The target is the probable chemoreceptor glutamine deamidase CheD from Bacillota: MKEILAKAGEIVVGDRNSIITAKALGSSLGICLYDSYDRCGGFVECLLPKCTKDERSCYVDVGIQQLYDQVTSISESHQPLIAKLIGGASLFQGKNQQHEDDIGHRNIKMAYDVLMQLHIPVVAADVGDTFGRTLHFHLDDGSVYIETKRDFIYHI

The starting design is a 63-residue minibinder: MKILATLVKAAKKDGKYHPMVANVVNNGDYIDTKPYISDKTFDTEESAEAYAQKNKEKLLANQ

Co-folded model of the target and the binder:
Amino acid sequence: MKEILAKAGEIVVGDRNSIITAKALGSSLGICLYDSYDRCGGFVECLLPKCTKDERSCYVDVGIQQLYDQVTSISESHQPLIAKLIGGASLFQGKNQQHEDDIGHRNIKMAYDVLMQLHIPVVAADVGDTFGRTLHFHLDDGSVYIETKRDFIYHI
Amino acid sequence: MKILATLVKAAKKDGKYHPMVANVVNNGDYIDTKPYISDKTFDTEESAEAYAQKNKEKLLANQ
């Protein structure tokens, strides 16, 4: 298995022999796209929900579209993709009740909106809360292993 | 918030496996997977999952 470390804003694609790792996601959102028929896919970690000026993949709206384009370019089957979302933790105090001000929540909402427009179902998500996450996206079967600060490892 | 499904899994920590149940929930804004991980430990993933399956309702009561 080939391990690929994904940096924030960097689109990474791979095949069945790839494991994509993204470390220490806080309010940033990790988007995994997977083609279960061809066993290929890709990942991007997005920092902010909406692009207003330039088309950089660190924005959720642009990042998902660019990730989608790159994954579909390597897919032979053209079968529907699935998505898994990880991250989007709250940066602010739990009693700051304005969801609209929480960058983590805004990242999650934008991702669902864009993925719905692309007709890509989100089949699993481990998002929100107040803790950071590290993930390992296994492209051989589409499993996403999640590590938290409490040292548990589980997959979705 | 509405629970759409419940998954039976295991979580790993320090070489041990913990029974885990994960609810797939709709929280009004989006669908999320909410894990609950037991403090009980087992030597294998299979035994932790078997315990979670057998005790699913008890474990869910801690959600």

In the starting complex, the binder's first strand lies against a target strand, with a backbone hydrogen bond between binder Lys12 and target Ile153. Binder Ala11, Lys13, His18, Met20 and Ile37 gather around the target's aromatic Phe152 and Tyr154. Elsewhere, binder Thr33 hydrogen-bonds to the backbone of target Ala125, and binder Tyr30 rests against His105 in a target helix. All structures and binding effects described here come from computation, not from experiment.

## Variant 1: positions 30 and 33

Changing the binder by p.Tyr30Val and p.Thr33Leu is predicted to be strongly deleterious. Valine lacks the ring that meets target His105, and leucine has no hydroxyl to offer the backbone of target Ala125. Either loss could matter, but the variant cannot be placed reliably on the target. The starting design remains the current lead.

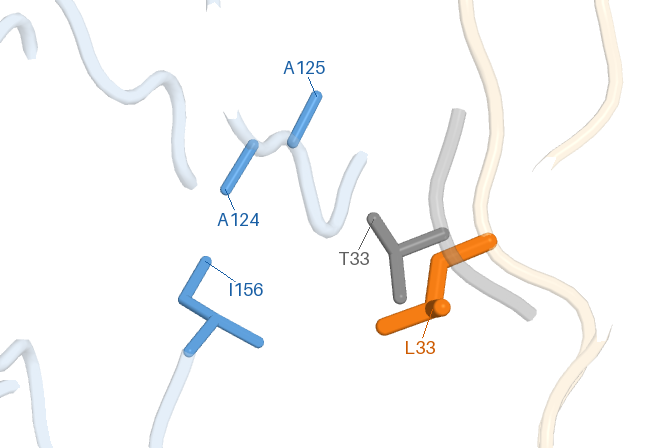
Binder p.Thr33Leu is overlaid on the earlier pose, with the old side chain gray, the new one orange and target Ala124, Ala125 and Ile156 blue. Each close-up shows one of several predicted models, with close polar atoms joined by dashes; the text counts only contacts that most of the models share.

## Variant 2: positions 11 and 29

With p.Ala11Glu and p.Asp29Pro, computed binding goes down sharply, and no dependable pose emerges. Binder Ala11 sits against target Phe152 and Tyr154, probably a poor setting for a carboxylate. Binder Asp29 only grazes target His99, although proline could distort its loop.

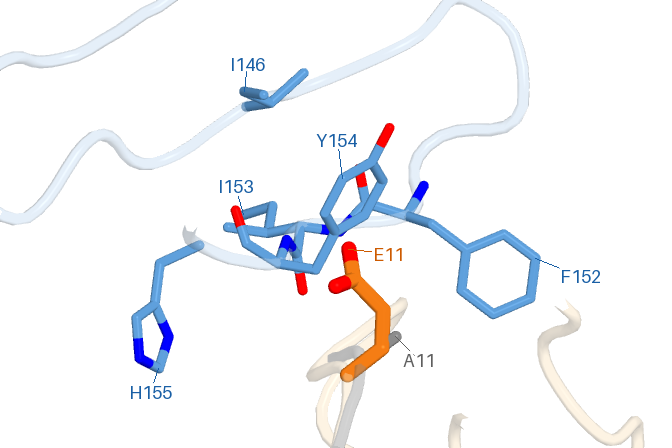
Binder p.Ala11Glu is overlaid on the earlier pose beside target Phe152, Ile153 and Tyr154.

## Variant 3: positions 12 and 49

The pair p.Lys12Leu and p.Glu49Val is predicted to be strongly beneficial. Binder Leu12 keeps the backbone bond to target Ile153, while position 49, in the binder's helix, has no lasting target contact before or after. Binder Leu7 now settles against target Ala124, but contacts at the changed positions do not explain the gain. Both changes enter the current lead.

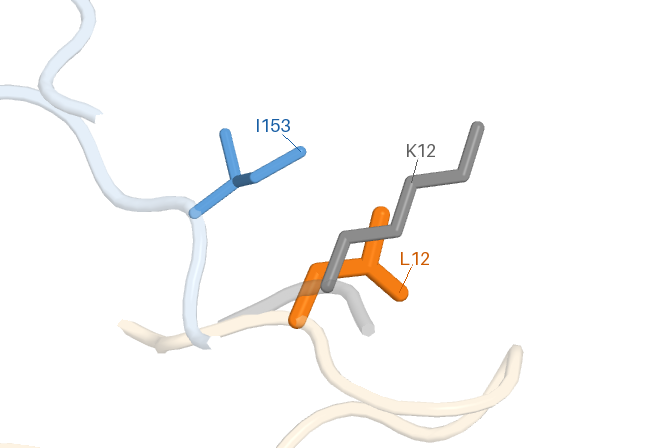
Binder p.Lys12Leu is shown with target Ile153.

## Variant 4: positions 7 and 30

After p.Leu7Glu and p.Tyr30His, predicted binding is reduced. Binder His30 still meets target His105, but Glu7 only skims the patch around target Ala124 where leucine rested. A charged side chain plausibly suits this nonpolar patch less well.

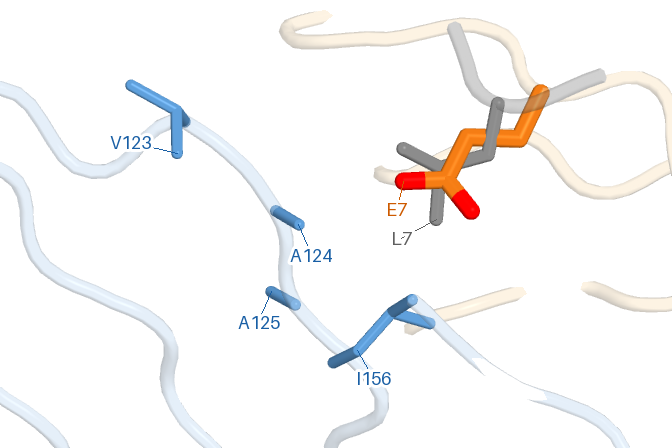
Binder p.Leu7Glu appears near target Val123, Ala124, Ala125 and Ile156.

## Variant 5: positions 9 and 11

Combining p.Lys9Asn with p.Ala11Met is predicted to be deleterious. The binder adopts a different pose: position 11 leaves target Phe152 for Asp101 and Arg106, while binder Asn9 contacts target Leu48 and hydrogen-bonds to the backbone of target Lys50. Methionine may be too large for alanine's original place.

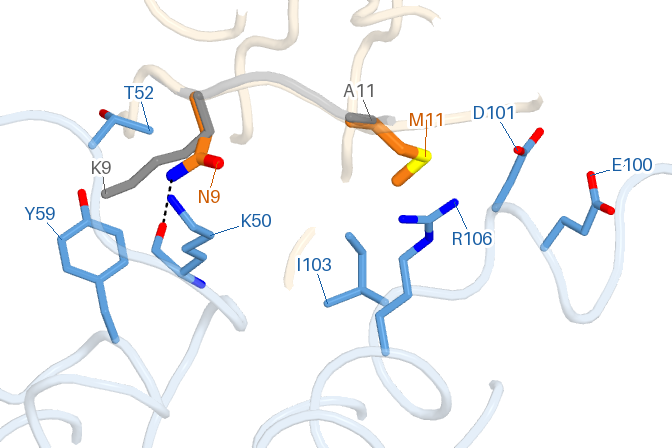
Binder p.Ala11Met and p.Lys9Asn are shown near target Lys50, Asp101 and Arg106, with the old binder overlaid on the new pose.

## Variant 6: positions 5 and 30

With p.Ala5Pro and p.Tyr30Met, predicted binding is greatly reduced, and the pose is uncertain. Binder Ala5 hardly reaches target Val123, but proline removes a backbone hydrogen-bond donor and may disrupt the first strand. Methionine also takes away the aromatic partner of target His105.

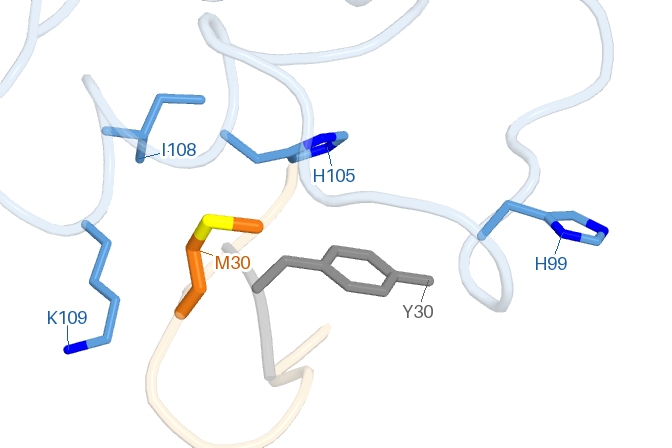
Binder p.Tyr30Met is shown with target His99, His105, Ile108 and Lys109.

## Variant 7: positions 7 and 18

Together, p.Leu7Trp and p.His18Gly are predicted to be strongly deleterious. Binder Trp7 reaches target Tyr154 and Ile156 and hydrogen-bonds to the Ala125 backbone, while Gly18 gives up histidine's contact with target Phe152. Glycine may also loosen the binder's second strand. New contacts at one position do not guarantee a net gain.

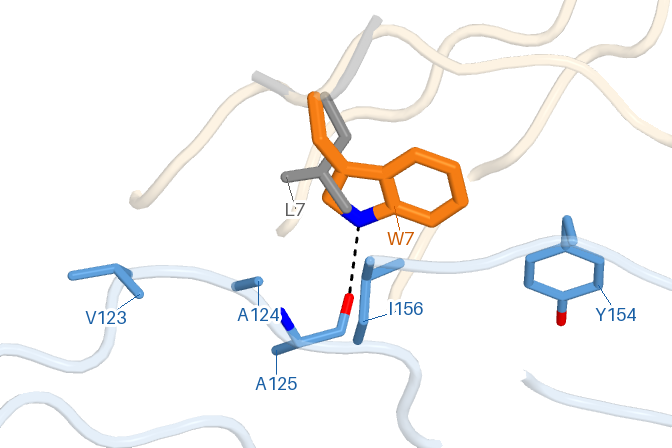
Binder p.Leu7Trp appears with target Ala124, Ala125, Tyr154 and Ile156.

## Variant 8: positions 12 and 37

When p.Leu12Ala joins p.Ile37Ala, computed binding goes down steeply, leaving no trustworthy pose. Binder Ile37 normally leans on target Phe152, whereas position 12 bonds through its backbone. Lost nonpolar contact and alanine's weaker preference for strands are both possible causes.

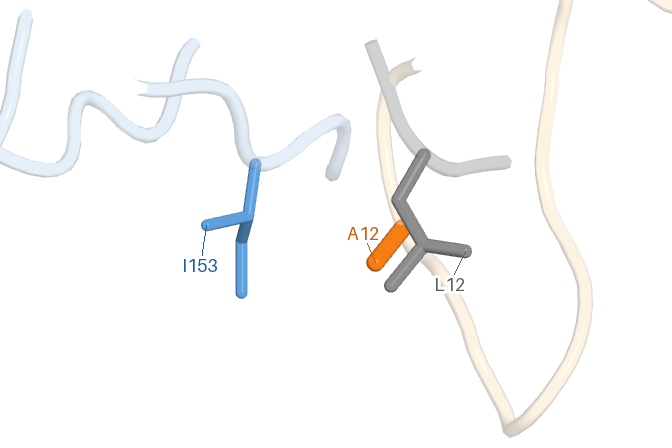
Binder p.Leu12Ala is shown beside target Ile153.

## Variant 9: positions 12 and 24

Pairing p.Leu12Ala with p.Val24Ala is predicted to be strongly deleterious. The backbone bond to target Ile153 survives, but binder Ala24 no longer reaches target Ala125. Binder Leu4, Leu7 and Ile31 also lose target Tyr112, Ala124 and Ile108, respectively. New hydrogen bonds from binder Lys9 and Lys13 apparently cannot make up for this nonpolar contact.

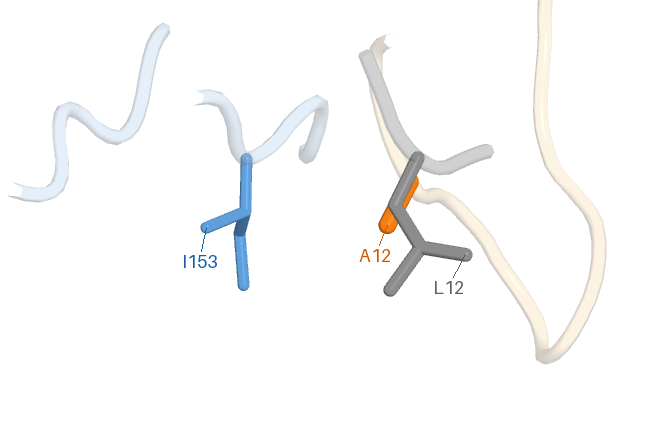
Binder p.Leu12Ala appears with target Ile153.

## Variant 10: positions 32 and 35

With p.Asp32Glu and p.Pro35Lys, predicted binding is improved. Binder Pro35 has no stable target contact, whereas Lys35 forms a salt bridge with target Asp126 and lies against Tyr154, despite the nearby positive charge of target Arg133. Binder position 32 stays at the fringe, near target Val127 and Gly128. Lysine is the likelier contributor, though its effect is not isolated. Both changes join the current lead.

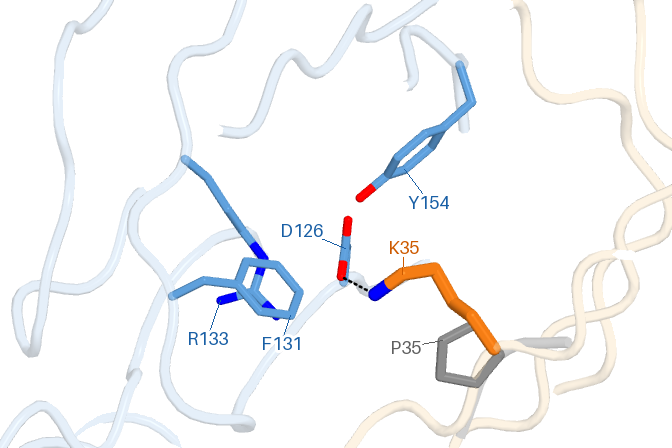
Binder p.Pro35Lys is shown among target Asp126, Phe131, Arg133 and Tyr154.

## Variant 11: positions 5 and 36

The changes p.Ala5Leu and p.Tyr36Phe are predicted to be neutral. Binder Leu5 makes fuller contact with target Val123 and Ala124, while neither ring at position 36 engages the target steadily. The added contact brings no evident advantage, and the current lead is kept.

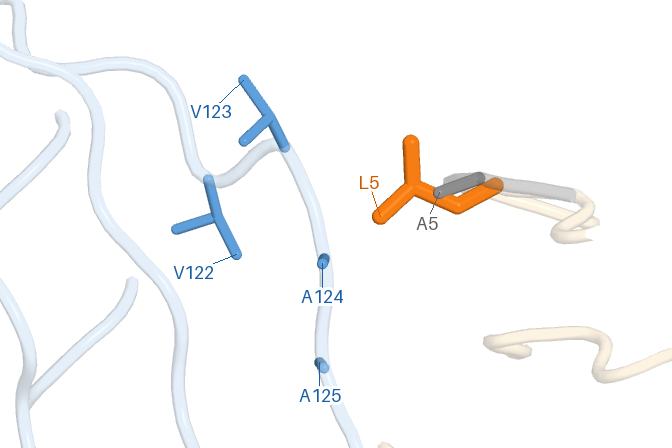
Binder p.Ala5Leu appears beside target Val122, Val123, Ala124 and Ala125.

## Variant 12: positions 18 and 31

After p.His18Trp and p.Ile31Arg, computed binding goes down sharply. Binder Trp18 still meets target Phe152. Arg31 trades isoleucine's nonpolar contact with target Ile108 and Tyr112 for hydrogen bonds to Tyr112 and Val122, and binder Leu4 and Leu7 lose their partners. This face of the target helix seems to prefer a hydrophobic neighbor.

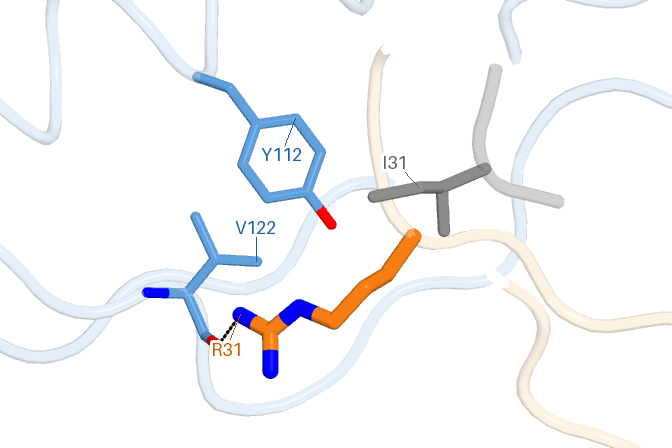
Binder p.Ile31Arg is shown with target Tyr112 and Val122, with the old binder overlaid on the new pose.

## Variant 13: positions 4 and 9

Introducing p.Leu4Ile and p.Lys9His is predicted to be strongly deleterious. Binder Ile4 retains contact with target Tyr112, and His9 engages target His155 and Ile156 more closely than lysine does. These contacts do not account for the drop.

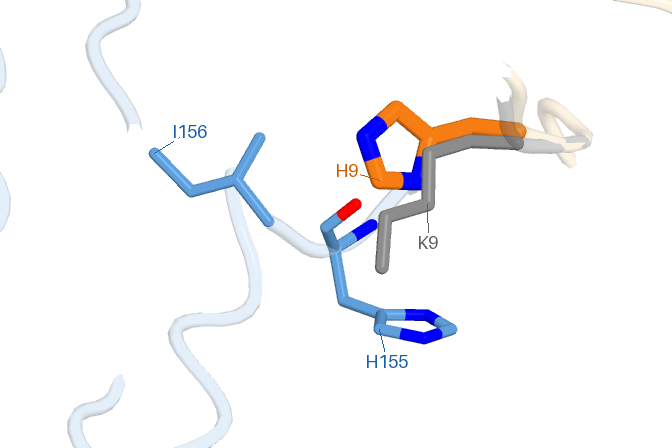
Binder p.Lys9His appears with target His155 and Ile156.

## Variant 14: positions 12 and 18

With p.Leu12Lys and p.His18Phe, predicted binding is essentially unchanged, so the current lead stays. Binder Lys12 preserves the backbone bond to target Ile153, and Phe18 supplies another ring against target Phe152. That lysine can return here cautions against crediting Leu12 alone for variant 3, although Phe18 could be masking a cost.

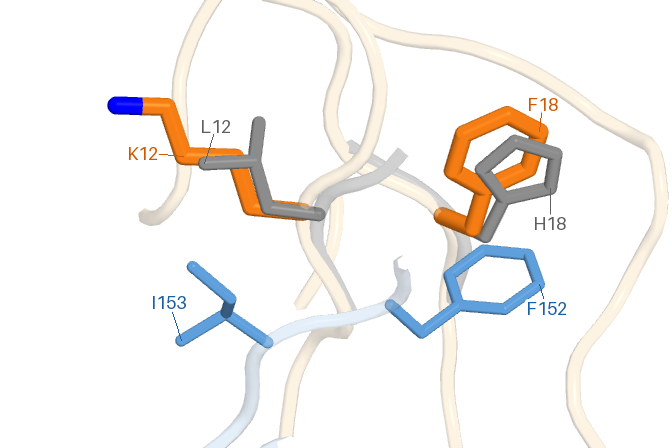
Binder p.Leu12Lys and p.His18Phe are shown with target Phe152 and Ile153.

## Variant 15: positions 24 and 37

For p.Val24Phe with p.Ile37Tyr, computed binding goes down. Binder Phe24 extends beyond target Ala125 to Tyr112, Val122 and Val127, and Tyr37 stays against target Phe152. The broader contact leaves the decline unexplained, though the compact, branched originals may suit their strands better.

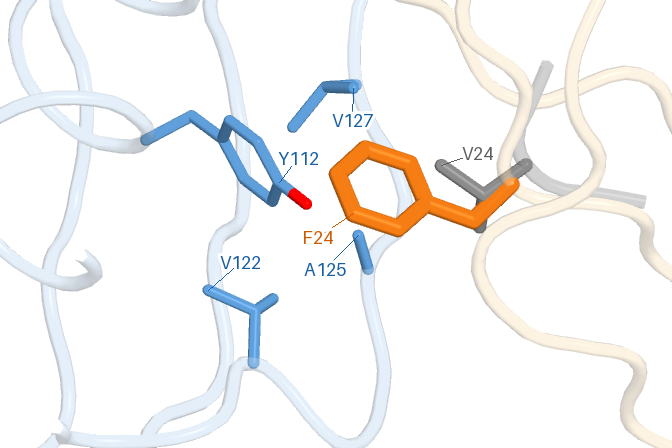
Binder p.Val24Phe appears among target Tyr112, Val122, Ala125 and Val127.

## Variant 16: positions 13 and 24

The combination of p.Lys13Arg and p.Val24Tyr is predicted to be strongly deleterious. Binder Arg13 keeps target Phe152 and adds contact with Asp151 and a hydrogen bond to the Arg150 backbone. However, binder Tyr24 only brushes target Ala125, and binder Leu4 and Leu7 disengage. Tyrosine may fit poorly in valine's place.

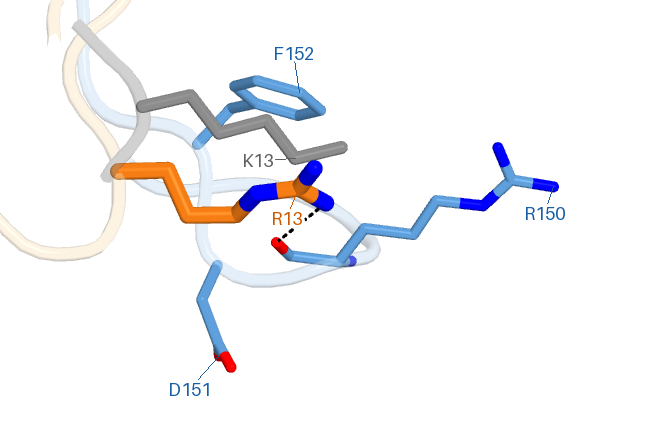
Binder p.Lys13Arg is shown with target Arg150, Asp151 and Phe152.

## Variant 17: positions 33 and 35

After p.Thr33Ile and p.Lys35His, predicted binding is greatly reduced. Binder Ile33 still touches target Asp126 but loses threonine's hydrogen bonds to the Ala125 and Val127 backbone. Binder His35 contacts target Phe131 and Tyr154, yet replaces the Asp126 salt bridge with a hydrogen bond. A weaker polar network is a plausible cause, and binder Leu4 and Leu7 lose their contacts too.

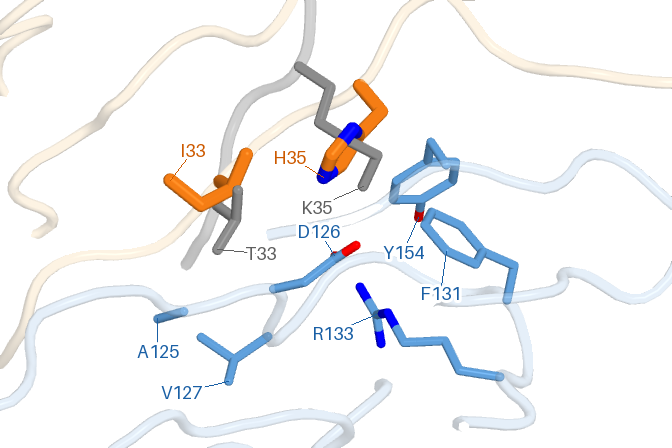
Binder p.Lys35His and p.Thr33Ile appear with target Ala125, Asp126, Val127, Phe131 and Tyr154.

## Variant 18: positions 11 and 20

With p.Ala11Trp and p.Met20Val, computed binding goes down steeply. Binder Trp11 adds target Phe131 to its aromatic neighbors, but the shorter Val20 loses target Tyr154. The pose shifts, and binder Leu4 and Leu7 come away from their partners. Bulk at position 11 may push the binder out of place.

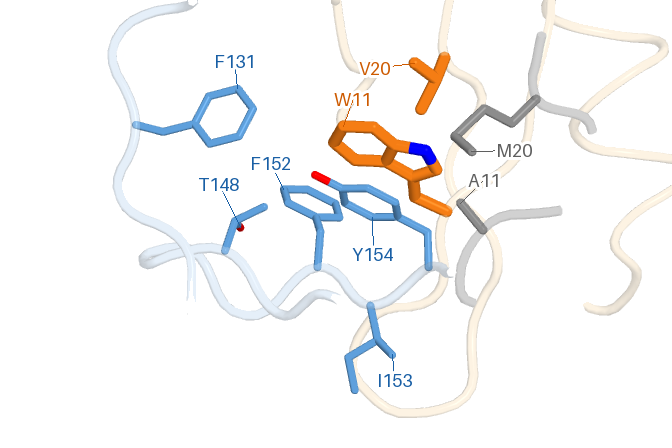
Binder p.Ala11Trp and p.Met20Val are shown near target Phe131, Phe152 and Tyr154.

## Variant 19: positions 7 and 10

Together, p.Leu7Asn and p.Ala10Ile are predicted to be strongly deleterious. Binder Asn7 loses leucine's contacts with target Ala124 and Ile156, while position 10 remains only loosely near target Ile153 and Tyr154. The missing hydrophobic side chain at position 7 is the likelier explanation.

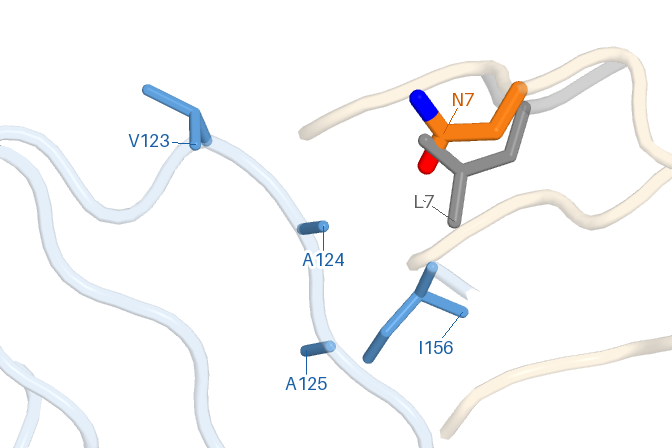
Binder p.Leu7Asn appears with target Val123, Ala124, Ala125 and Ile156.

## The resulting design

The best design overall is variant 10: MKILATLVKAALKDGKYHPMVANVVNNGDYIETKKYISDKTFDTEESAVAYAQKNKEKLLANQ

It carries p.Lys12Leu, p.Asp32Glu, p.Pro35Lys and p.Glu49Val. Its predicted binding is greatly improved over the start, and its interface is modelled with confidence.

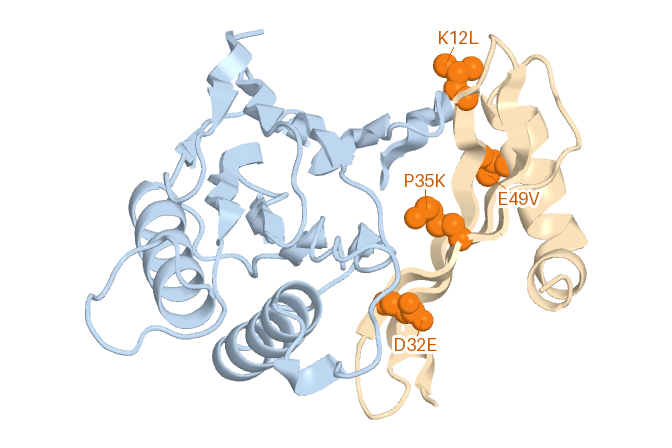
The whole final complex shows the target in pale blue and the binder in pale orange, with side chains that differ from the start as orange spheres.

Because the changes come in pairs, preferences at single positions are inferences. Around target Phe152 and Tyr154, the predictions favor a binder with a small Ala11, a histidine or phenylalanine ring at 18, and nonpolar Met20 and Ile37, alongside a backbone bond from position 12 to target Ile153. They also favor medium-sized aliphatic residues at binder positions 4, 7, 24 and 31, covering target Ile108, Tyr112, Ala124, Ala125 and Ile156, with binder Tyr30 against target His99 and His105. The favored polar anchors are binder Thr33, bonding to the target backbone at Ala125 and Val127, and binder Lys35, opposite target Asp126.

The predictions disfavor polar or charged residues at binder positions 7 and 31, larger side chains at 11, shrinking or enlarging Val24, and introducing proline or glycine into the contacting strands. Above all, they favor keeping the existing nonpolar contacts intact over trading them for extra hydrogen bonds at the rim.